# A nanobody against a PucR helix-turn-helix protein

Our target was a PucR C-terminal helix-turn-helix domain-containing protein from Paenibacillus, possibly just one domain of it.

Target sequence: MTDNRFSAVQSELIVILEAIPPESMRLYVDRYLGRLEDAVIGDPDLLLTLETYVSCQGQISELASKLFIHRNTAAYRLMKLERLLNMQLKSTDSLLLLHLVFMFRSILEIRGKEVSLPEVNLSASHYKLSRKV

Starting nanobody: EVQLVESGGGLVQPGGSLRLSCAASDYTSSTIAIGWYRQAPGKGREFVAAIKWSGITFYADSVKGRFTISRDNSKNTVYLQMNSLRAEDTAVYYCAALDVKGGLKQYWGQGTQVTVSS

Here is the predicted structure of the unmutated complex.
């Protein structure tokens, strides 16, 4: 089950994290990444920038190098992300929270195969179950 | 996993029109937006237009008033109507779906070429 995208330290944590119900992981991830939905539409590299920044332990020079962008471009994107997330991205606490976001995201991706589940609201117990747009 | 197929690209004269189609083969209730992006030779990929499942639309400033995005839910298809085309619109146009199931992921089509040339 272990994916090479996790560090050695993250791999130690995976055993515990995988016991968390997937729905709880989704709620946690959405709490943070949900704030970025509209911005990612207009700037699709924004999420990659955040994930890379977290993986670089908050080192903006390494982020810029890995994405092949100028440091000023990286700084601009990070300022935008700080505003959207209402977080200080240099903070150790923020990096810890965001590491968990991307670890859950990776676990959810690995488990992304699921049988289509009926979408049933509480008032509609006798309609045909189907996926609607 | 969502699969997207673009169509409708081609060669057109300046001032002309094209309509691009993006057909989704199977997508889920977690797909929240479908959009169009373009990449000209030697340039990065840029946003063109998007429509959220809520119906809210977004447009890049460079295409406002000339391009219109719309959705036909009965056919799982999103259209980009491109009017008053200019040489600067020449690019490969990609359709992309934004999905929240795996933590805000984008899925991309293969692209369709639009060339605006006399």
């Amino acid at each position: 089950m272990t994916d090479n995208r996790f560090s050695a330290v993250q791999s130690e944590l995976i055993v515990i994290l995988e016991a968390i119900p997937p729905e709880s992981m989704r709620l946690y991830v959405d709490r943070y990444l949900g704030r970025l939905e509209d911005a990612v539409i207009g700037d699709p590299d924004l999420l990659l920038t955040l994930e890379t920044y977290v993986s670089c332990q908050g080192q903006i020079s390494e982020l810029a190098s890995k994405l092949f962008i100028h440091r000023n471009t990286a700084a601009y994107r990070l300022m935008k992300l700080e505003r959207l997330l209402n977080m200080q991205l240099k903070s150790t606490d923020s990096l810890l929270l965001l590491h968990l976001v991307f670890m859950f995201r990776s676990i959810l991706e690995i488990r992304g195969k699921e049988v289509s589940l009926p979408e049933v609201n509480l008032s509609a117990s006798h309609y045909k179950l189907s996926r609607k747009v | 996993e969502v699969q997207l197929v673009e169509s409708g690209g081609g060669l057109v004269q300046p001032g002309g029109s094209l309509r691009l189609s993006c057909a989704a083969s199977d997508y889920t209730s977690s797909t929240i937006a479908i959009g169009w992006y373009r990449q000209a030779p030697g340039k990065g990929r840029e946003f063109v237009a998007a429509i959220k499942w809520s119906g809210i639309t977004f447009y890049a400033d460079s295409v406002k008033g000339r391009f219109t995005i719309s959705r036909d839910n009965s056919k799982n298809t999103v259209y980009l109507q491109m009017n008053s085309l200019r040489a600067e619109d020449t690019a490969v146009y990609y359709c992309a779906a934004l999905d929240v199931k795996g933590g805000l992921k984008q899925y991309w089509g293969q692209g369709t070429q639009v060339t605006v040339s006399s």

The site was almost entirely helical. One stretch of the target, from R26 to L48, mixed hydrophobic residues such as L33, V40 and I41 with the acidic E37 and D38. Another supplied R105, L108, E109, G112 and K113.

All structures and outcomes here were computed, with each effect judged by comparing predicted interfaces and nothing measured. Each mutant was made from the best design so far, which we'll call the working design. Numbering is sequential along each chain, without an antibody scheme.

## CDR3 beside target R105, and CDR2

We began with G103D in the binder's CDR3, where the glycine's backbone hydrogen-bonded to target R105. The modelled interface deteriorated sharply. Aspartate kept that bond and added a salt bridge to the same arginine, but the pose shifted, and binder L104 lost target L47 as contacts rearranged. Perhaps a side chain could not fit here without displacing the loop.

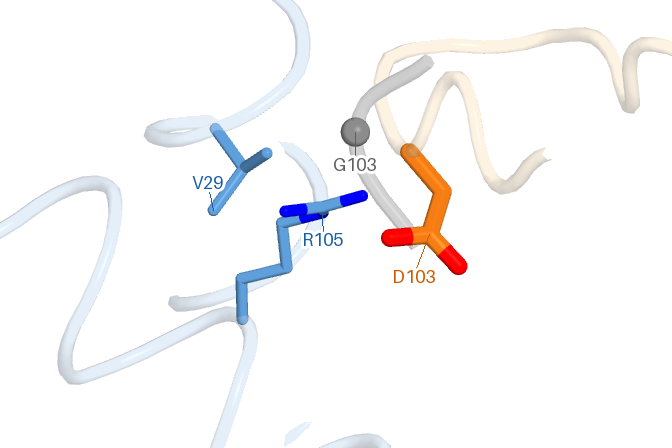
G103D near target V29 and R105, with the old binder overlaid on the new pose; close-ups show the old side chain gray, the new one orange and target residues blue. Here and below, any dashes link polar atoms that lie close in one sampled model; the description keeps to bonds found in a majority of the models.

Next came I56S in CDR2, replacing an isoleucine that had no steady contact with the target. The modelled interface improved, and this became the working design. Serine made no steady contact either, but the pose moved. Binder Q106 now reached target V40 and the backbone of P44, and binder L98 traded target I41 for V40. Binder F58 lost target D38, and binder G103 lost its bond to target R105. The benefit was presumably indirect.

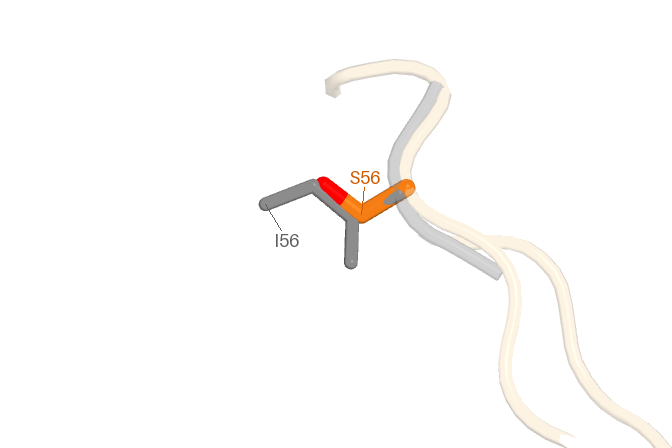
I56S, with the old binder overlaid on the new pose and no target residue near enough to draw.

## The middle of CDR3 against the target's helices

G102Y replaced a CDR3 glycine that only grazed target R105 and L108. This substitution was expected to enhance affinity greatly, and it joined I56S in the working design. The tyrosine lay against target L108, E109 and G112, while the backbone of binder V100 gained a hydrogen bond to target R26. A glycine in a helix leaves an open patch of surface, and the one at target G112 probably suited a flat ring.

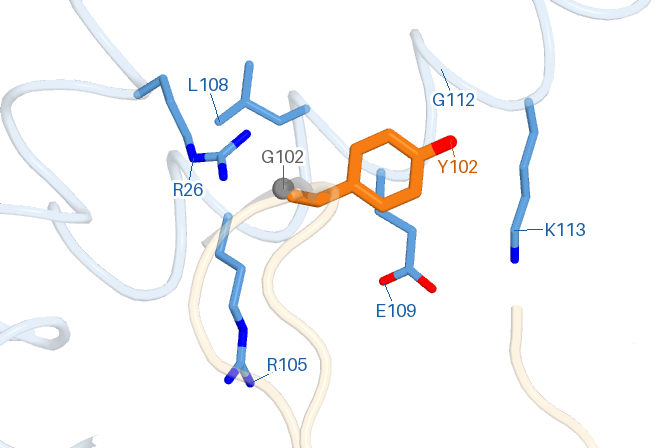
G102Y with target R26, R105, L108, E109, G112 and K113.

In L104F, the original leucine sat among target L33, L36, E37 and L47, its backbone bonded to target R105. Predicted affinity fell steeply. Phenylalanine kept most of these contacts but touched target G34 in place of L36, and binder V100 lost its bond to target R26. The pocket seemed to need leucine's shape as well as its hydrophobicity.

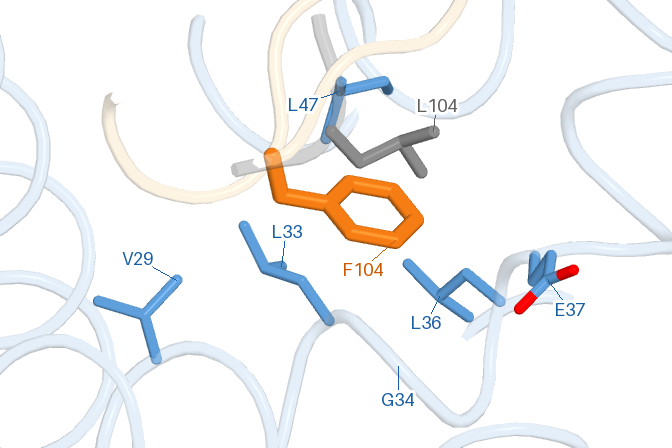
L104F among target V29, L33, G34, L36, E37 and L47.

Y102D exchanged the ring lying on target L108, E109 and G112 for a short acid. The mutant was expected to reduce affinity. Aspartate formed a salt bridge with target R26 and still touched L108, but binder V100 and K101 lost their backbone bonds to that arginine. The new charge pair apparently could not repay the lost packing and hydrogen bonds.

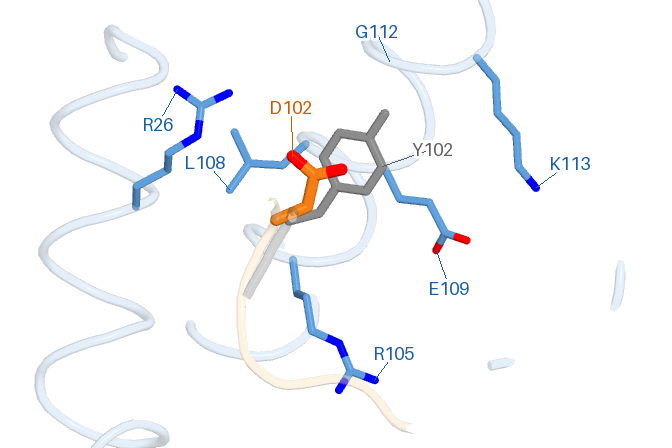
Y102D with target R26, L108, E109, G112 and their neighbours.

With V100P, we turned to a CDR3 valine that held target R26 through its backbone. The result was a large deterioration of the modelled interface. Proline merely brushed target E37, and the backbone bonds from binder positions 100 and 101 to target R26 disappeared, as did that from binder L104 to target R105. Proline's constrained backbone likely reshaped the loop.

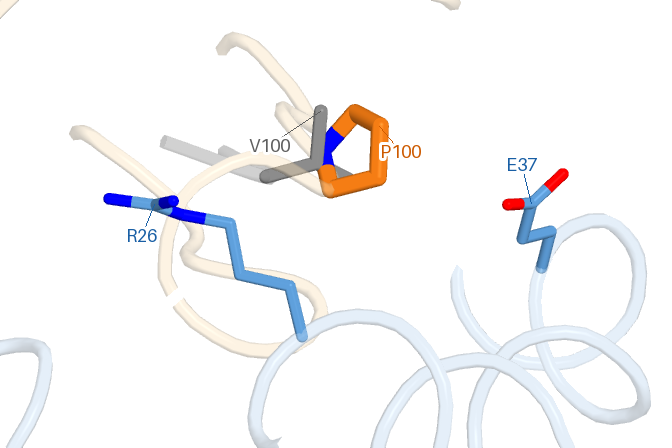
V100P with target R26 and E37.

## The flanks of CDR3, near target E109 and V40

Binder K105 rested against target R105 and formed a salt bridge with target E109. Its substitution in K105M left predicted affinity about where it was, so the working design kept lysine. Methionine packed against both partners, although binder Q106 lost target V40. The salt bridge therefore looked dispensable.

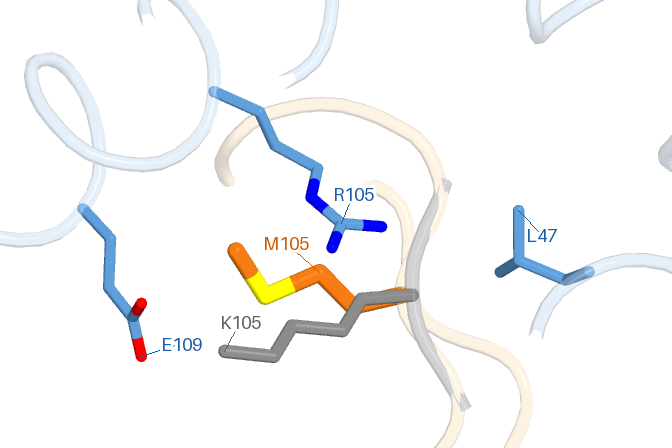
K105M with target L47, R105 and E109.

K105Y put an aromatic ring in place of that same lysine beside target R105 and E109. The modelled interface was essentially no better or worse, and the substitution was not kept. Tyrosine touched both residues and hydrogen-bonded to target E109 and the backbone of target R105, while binder Q106 again lost target V40. Extra hydrogen bonds brought no evident gain, perhaps because they replaced a salt bridge.

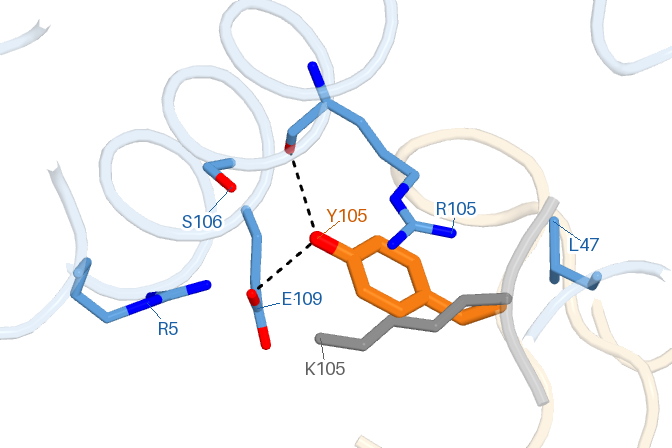
K105Y with target R5, L47, R105, S106 and E109.

At the other end of CDR3, L98S shortened a leucine that leaned on target V40. Expected affinity hardly changed, and leucine stayed. Serine made only glancing contact, and binder Q106 lost its bond to target P44. However, binder L104 now reached target V40, which may have compensated.

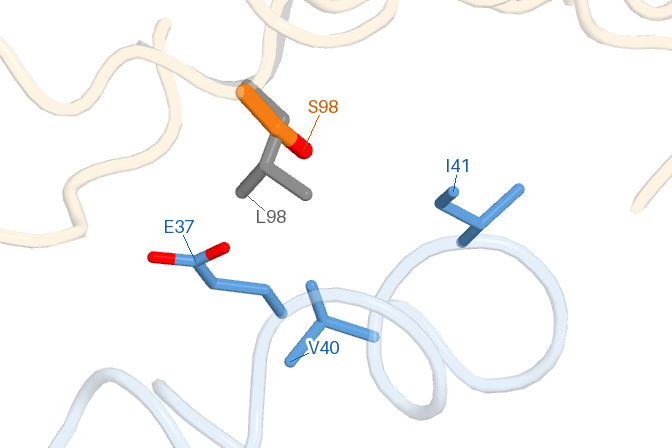
L98S with target E37, V40 and I41.

## The loops facing target R26, E37 and L108

Y102T placed a small, branched residue where tyrosine had covered target L108, E109 and G112. The modelled interface deteriorated severely. Threonine scarcely reached target R105, the pose shifted, and binder V100 and K101 both let go of target R26. It was probably too short to replace the ring's packing.

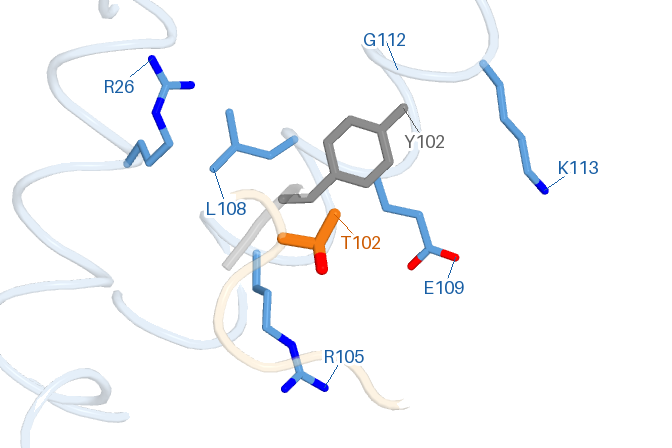
Y102T near target R26, R105, L108, E109 and G112, with the old binder overlaid on the new pose.

G103V changed a glycine that, in this working design, lightly touched target R26, V29, D30 and R105. A large reduction in affinity was predicted. Valine packed against target R105 and L108, but binder Y102 lost its packing on target L108 and E109, despite gaining a bond to the backbone of G112. Binder K101 also lost target R26. Together with the aspartate mutant, this suggested that the loop needed glycine's small size or flexibility.

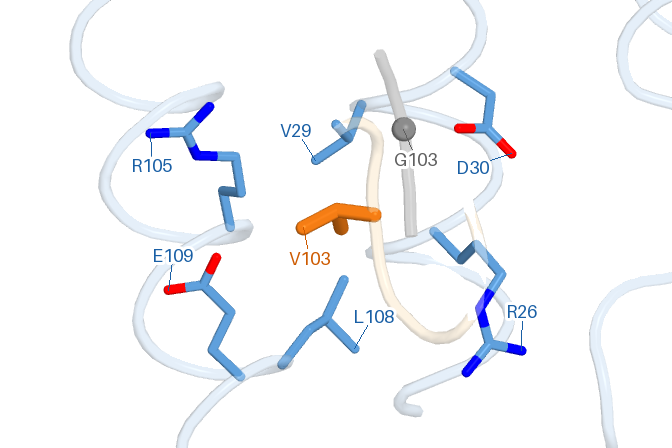
G103V with target R26, V29, D30, R105, L108 and E109.

Over in CDR1, I32V trimmed an isoleucine that rested on target E37. Computed affinity held roughly steady, and the working design was unchanged. Valine kept the contact, and binder L98 also reached that glutamate, so the extra carbon seemed unimportant.

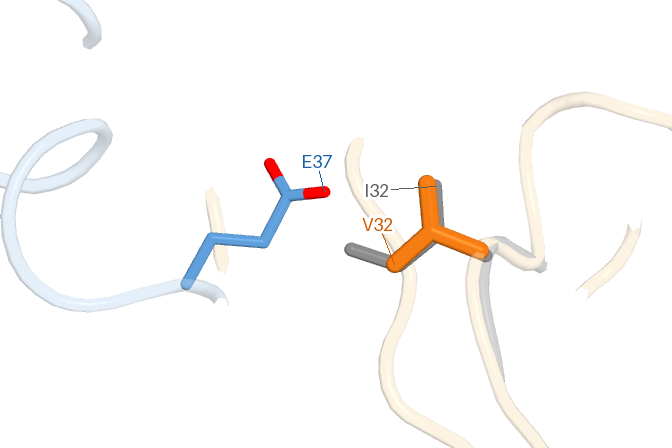
I32V beside target E37.

K101Y replaced a CDR3 lysine whose backbone bonded to target R26. Here the modelled interface deteriorated. Tyrosine found target L122, but the backbone bond was gone. Reaching that outlying leucine may have drawn the backbone away from a more useful interaction.

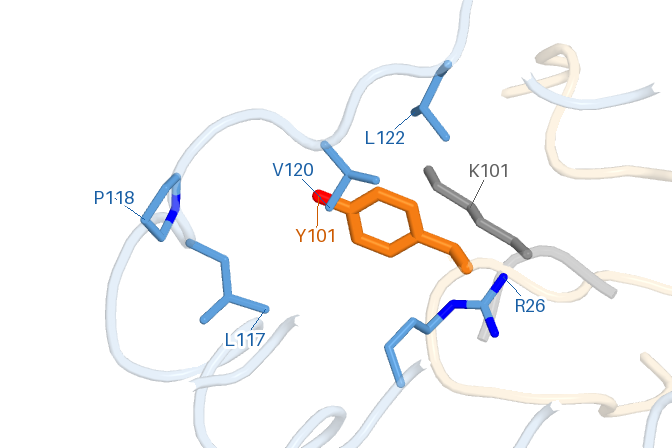
K101Y with target R26, L117, P118, V120 and L122.

Y102R offered a long, positive side chain in place of the ring on target L108, E109 and G112. It was expected to reduce affinity greatly. Arginine touched those same residues, while binder K105 lost its packing against target R105. The contacts did not explain so large a drop, though a flexible, charged chain may cover this patch less well than a ring.

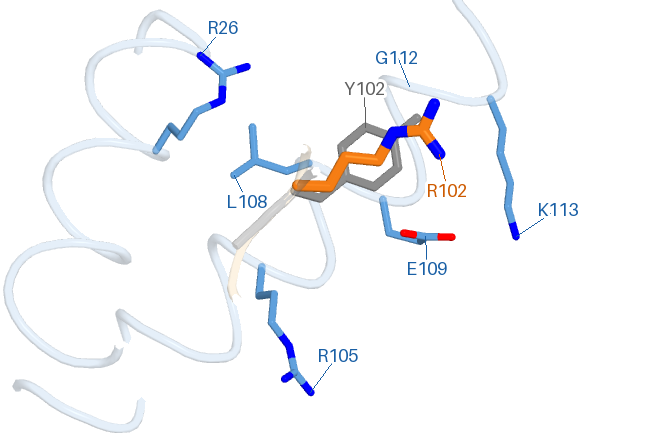
Y102R with target R26, R105, L108, E109, G112 and K113.

## Along both sides of CDR3

K105R preserved the charge of the binder lysine that touched target R105 and paired with E109. Predicted affinity was about the same, and lysine remained. Arginine retained both interactions, with its positive charge close to that of target R105. As with methionine and tyrosine, a sizeable side chain packing here appeared sufficient.

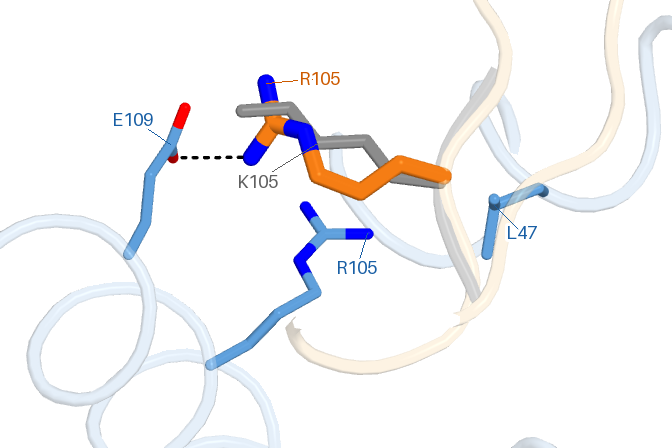
K105R with target L47, R105 and E109.

V100S made a small polar residue of the valine whose backbone bonded to target R26. The modelled interface was practically unaffected, and the substitution was not carried forward. Serine preserved the bond. Set beside proline, this suggested that backbone geometry mattered more here than a hydrophobic side chain.

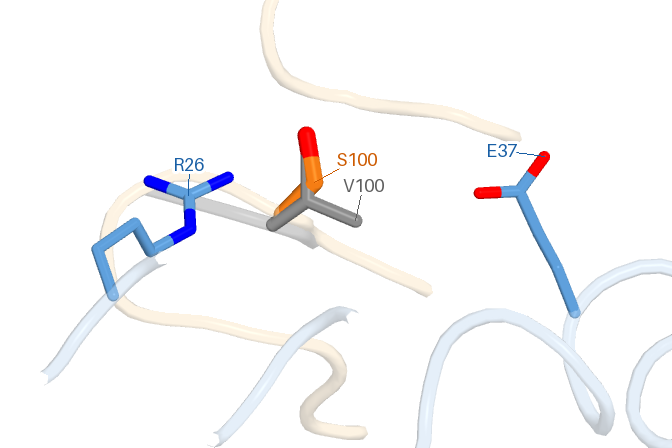
V100S with target R26 and E37.

L98E introduced an acid where leucine lay against target V40. The modelled interface deteriorated drastically. The mutant could not be placed reliably on the target, so its contacts were unknown. Since serine had been tolerated, one plausible cause was a negative charge near the target's acidic E37 and hydrophobic V40 and I41.

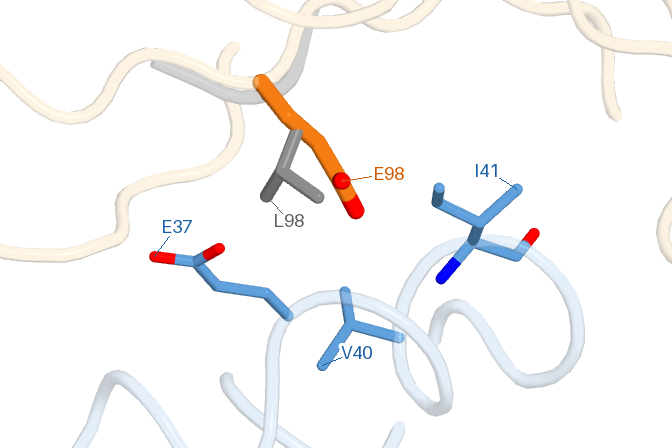
L98E overlaid on the earlier design's pose, with target E37, V40 and I41.

## The whole interface

The best design overall carried I56S and G102Y. Its interface was predicted with confidence, and its expected affinity was far above that of the starting nanobody.

Final sequence: EVQLVESGGGLVQPGGSLRLSCAASDYTSSTIAIGWYRQAPGKGREFVAAIKWSGSTFYADSVKGRFTISRDNSKNTVYLQMNSLRAEDTAVYYCAALDVKYGLKQYWGQGTQVTVSS

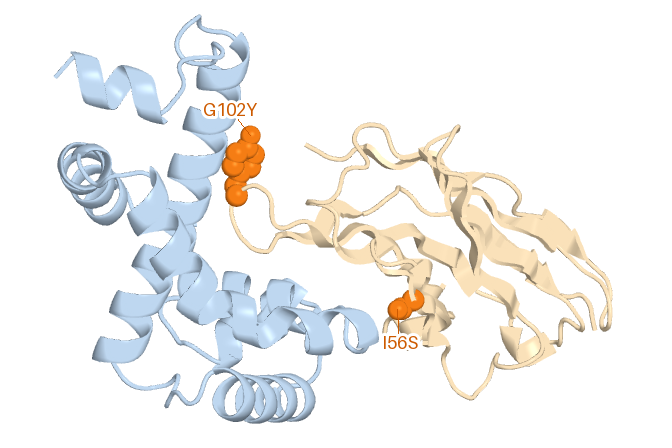
The final complex, with the target pale blue, the binder pale orange and the substituted binder side chains S56 and Y102 as orange spheres.

So what did this target want? The predictions favored a CDR3 with tyrosine at 102 over target L108, E109 and G112, glycine at 103, and leucine at 104 among target L33, L36 and L47. They also favored a loop backbone able to bond to target R26 from binder positions 100 and 101, and to target R105 from 104.

Around that core, binder A33, Y37, F47, Q106 and W108 covered target V40, I41, G42 and P44, while binder K52 paired with target D38, although none of those positions was varied. Serine was preferred to isoleucine at binder position 56, probably indirectly. There was latitude for valine at 32, serine at 98 or 100, and methionine, tyrosine or arginine at 105.

The predictions argued against an acid at binder position 98, proline at 100, tyrosine at 101, small or charged replacements for the ring at 102, a side chain at 103, and phenylalanine at 104. Above all, they favored preserving the fit of the whole loop over adding a single attractive contact.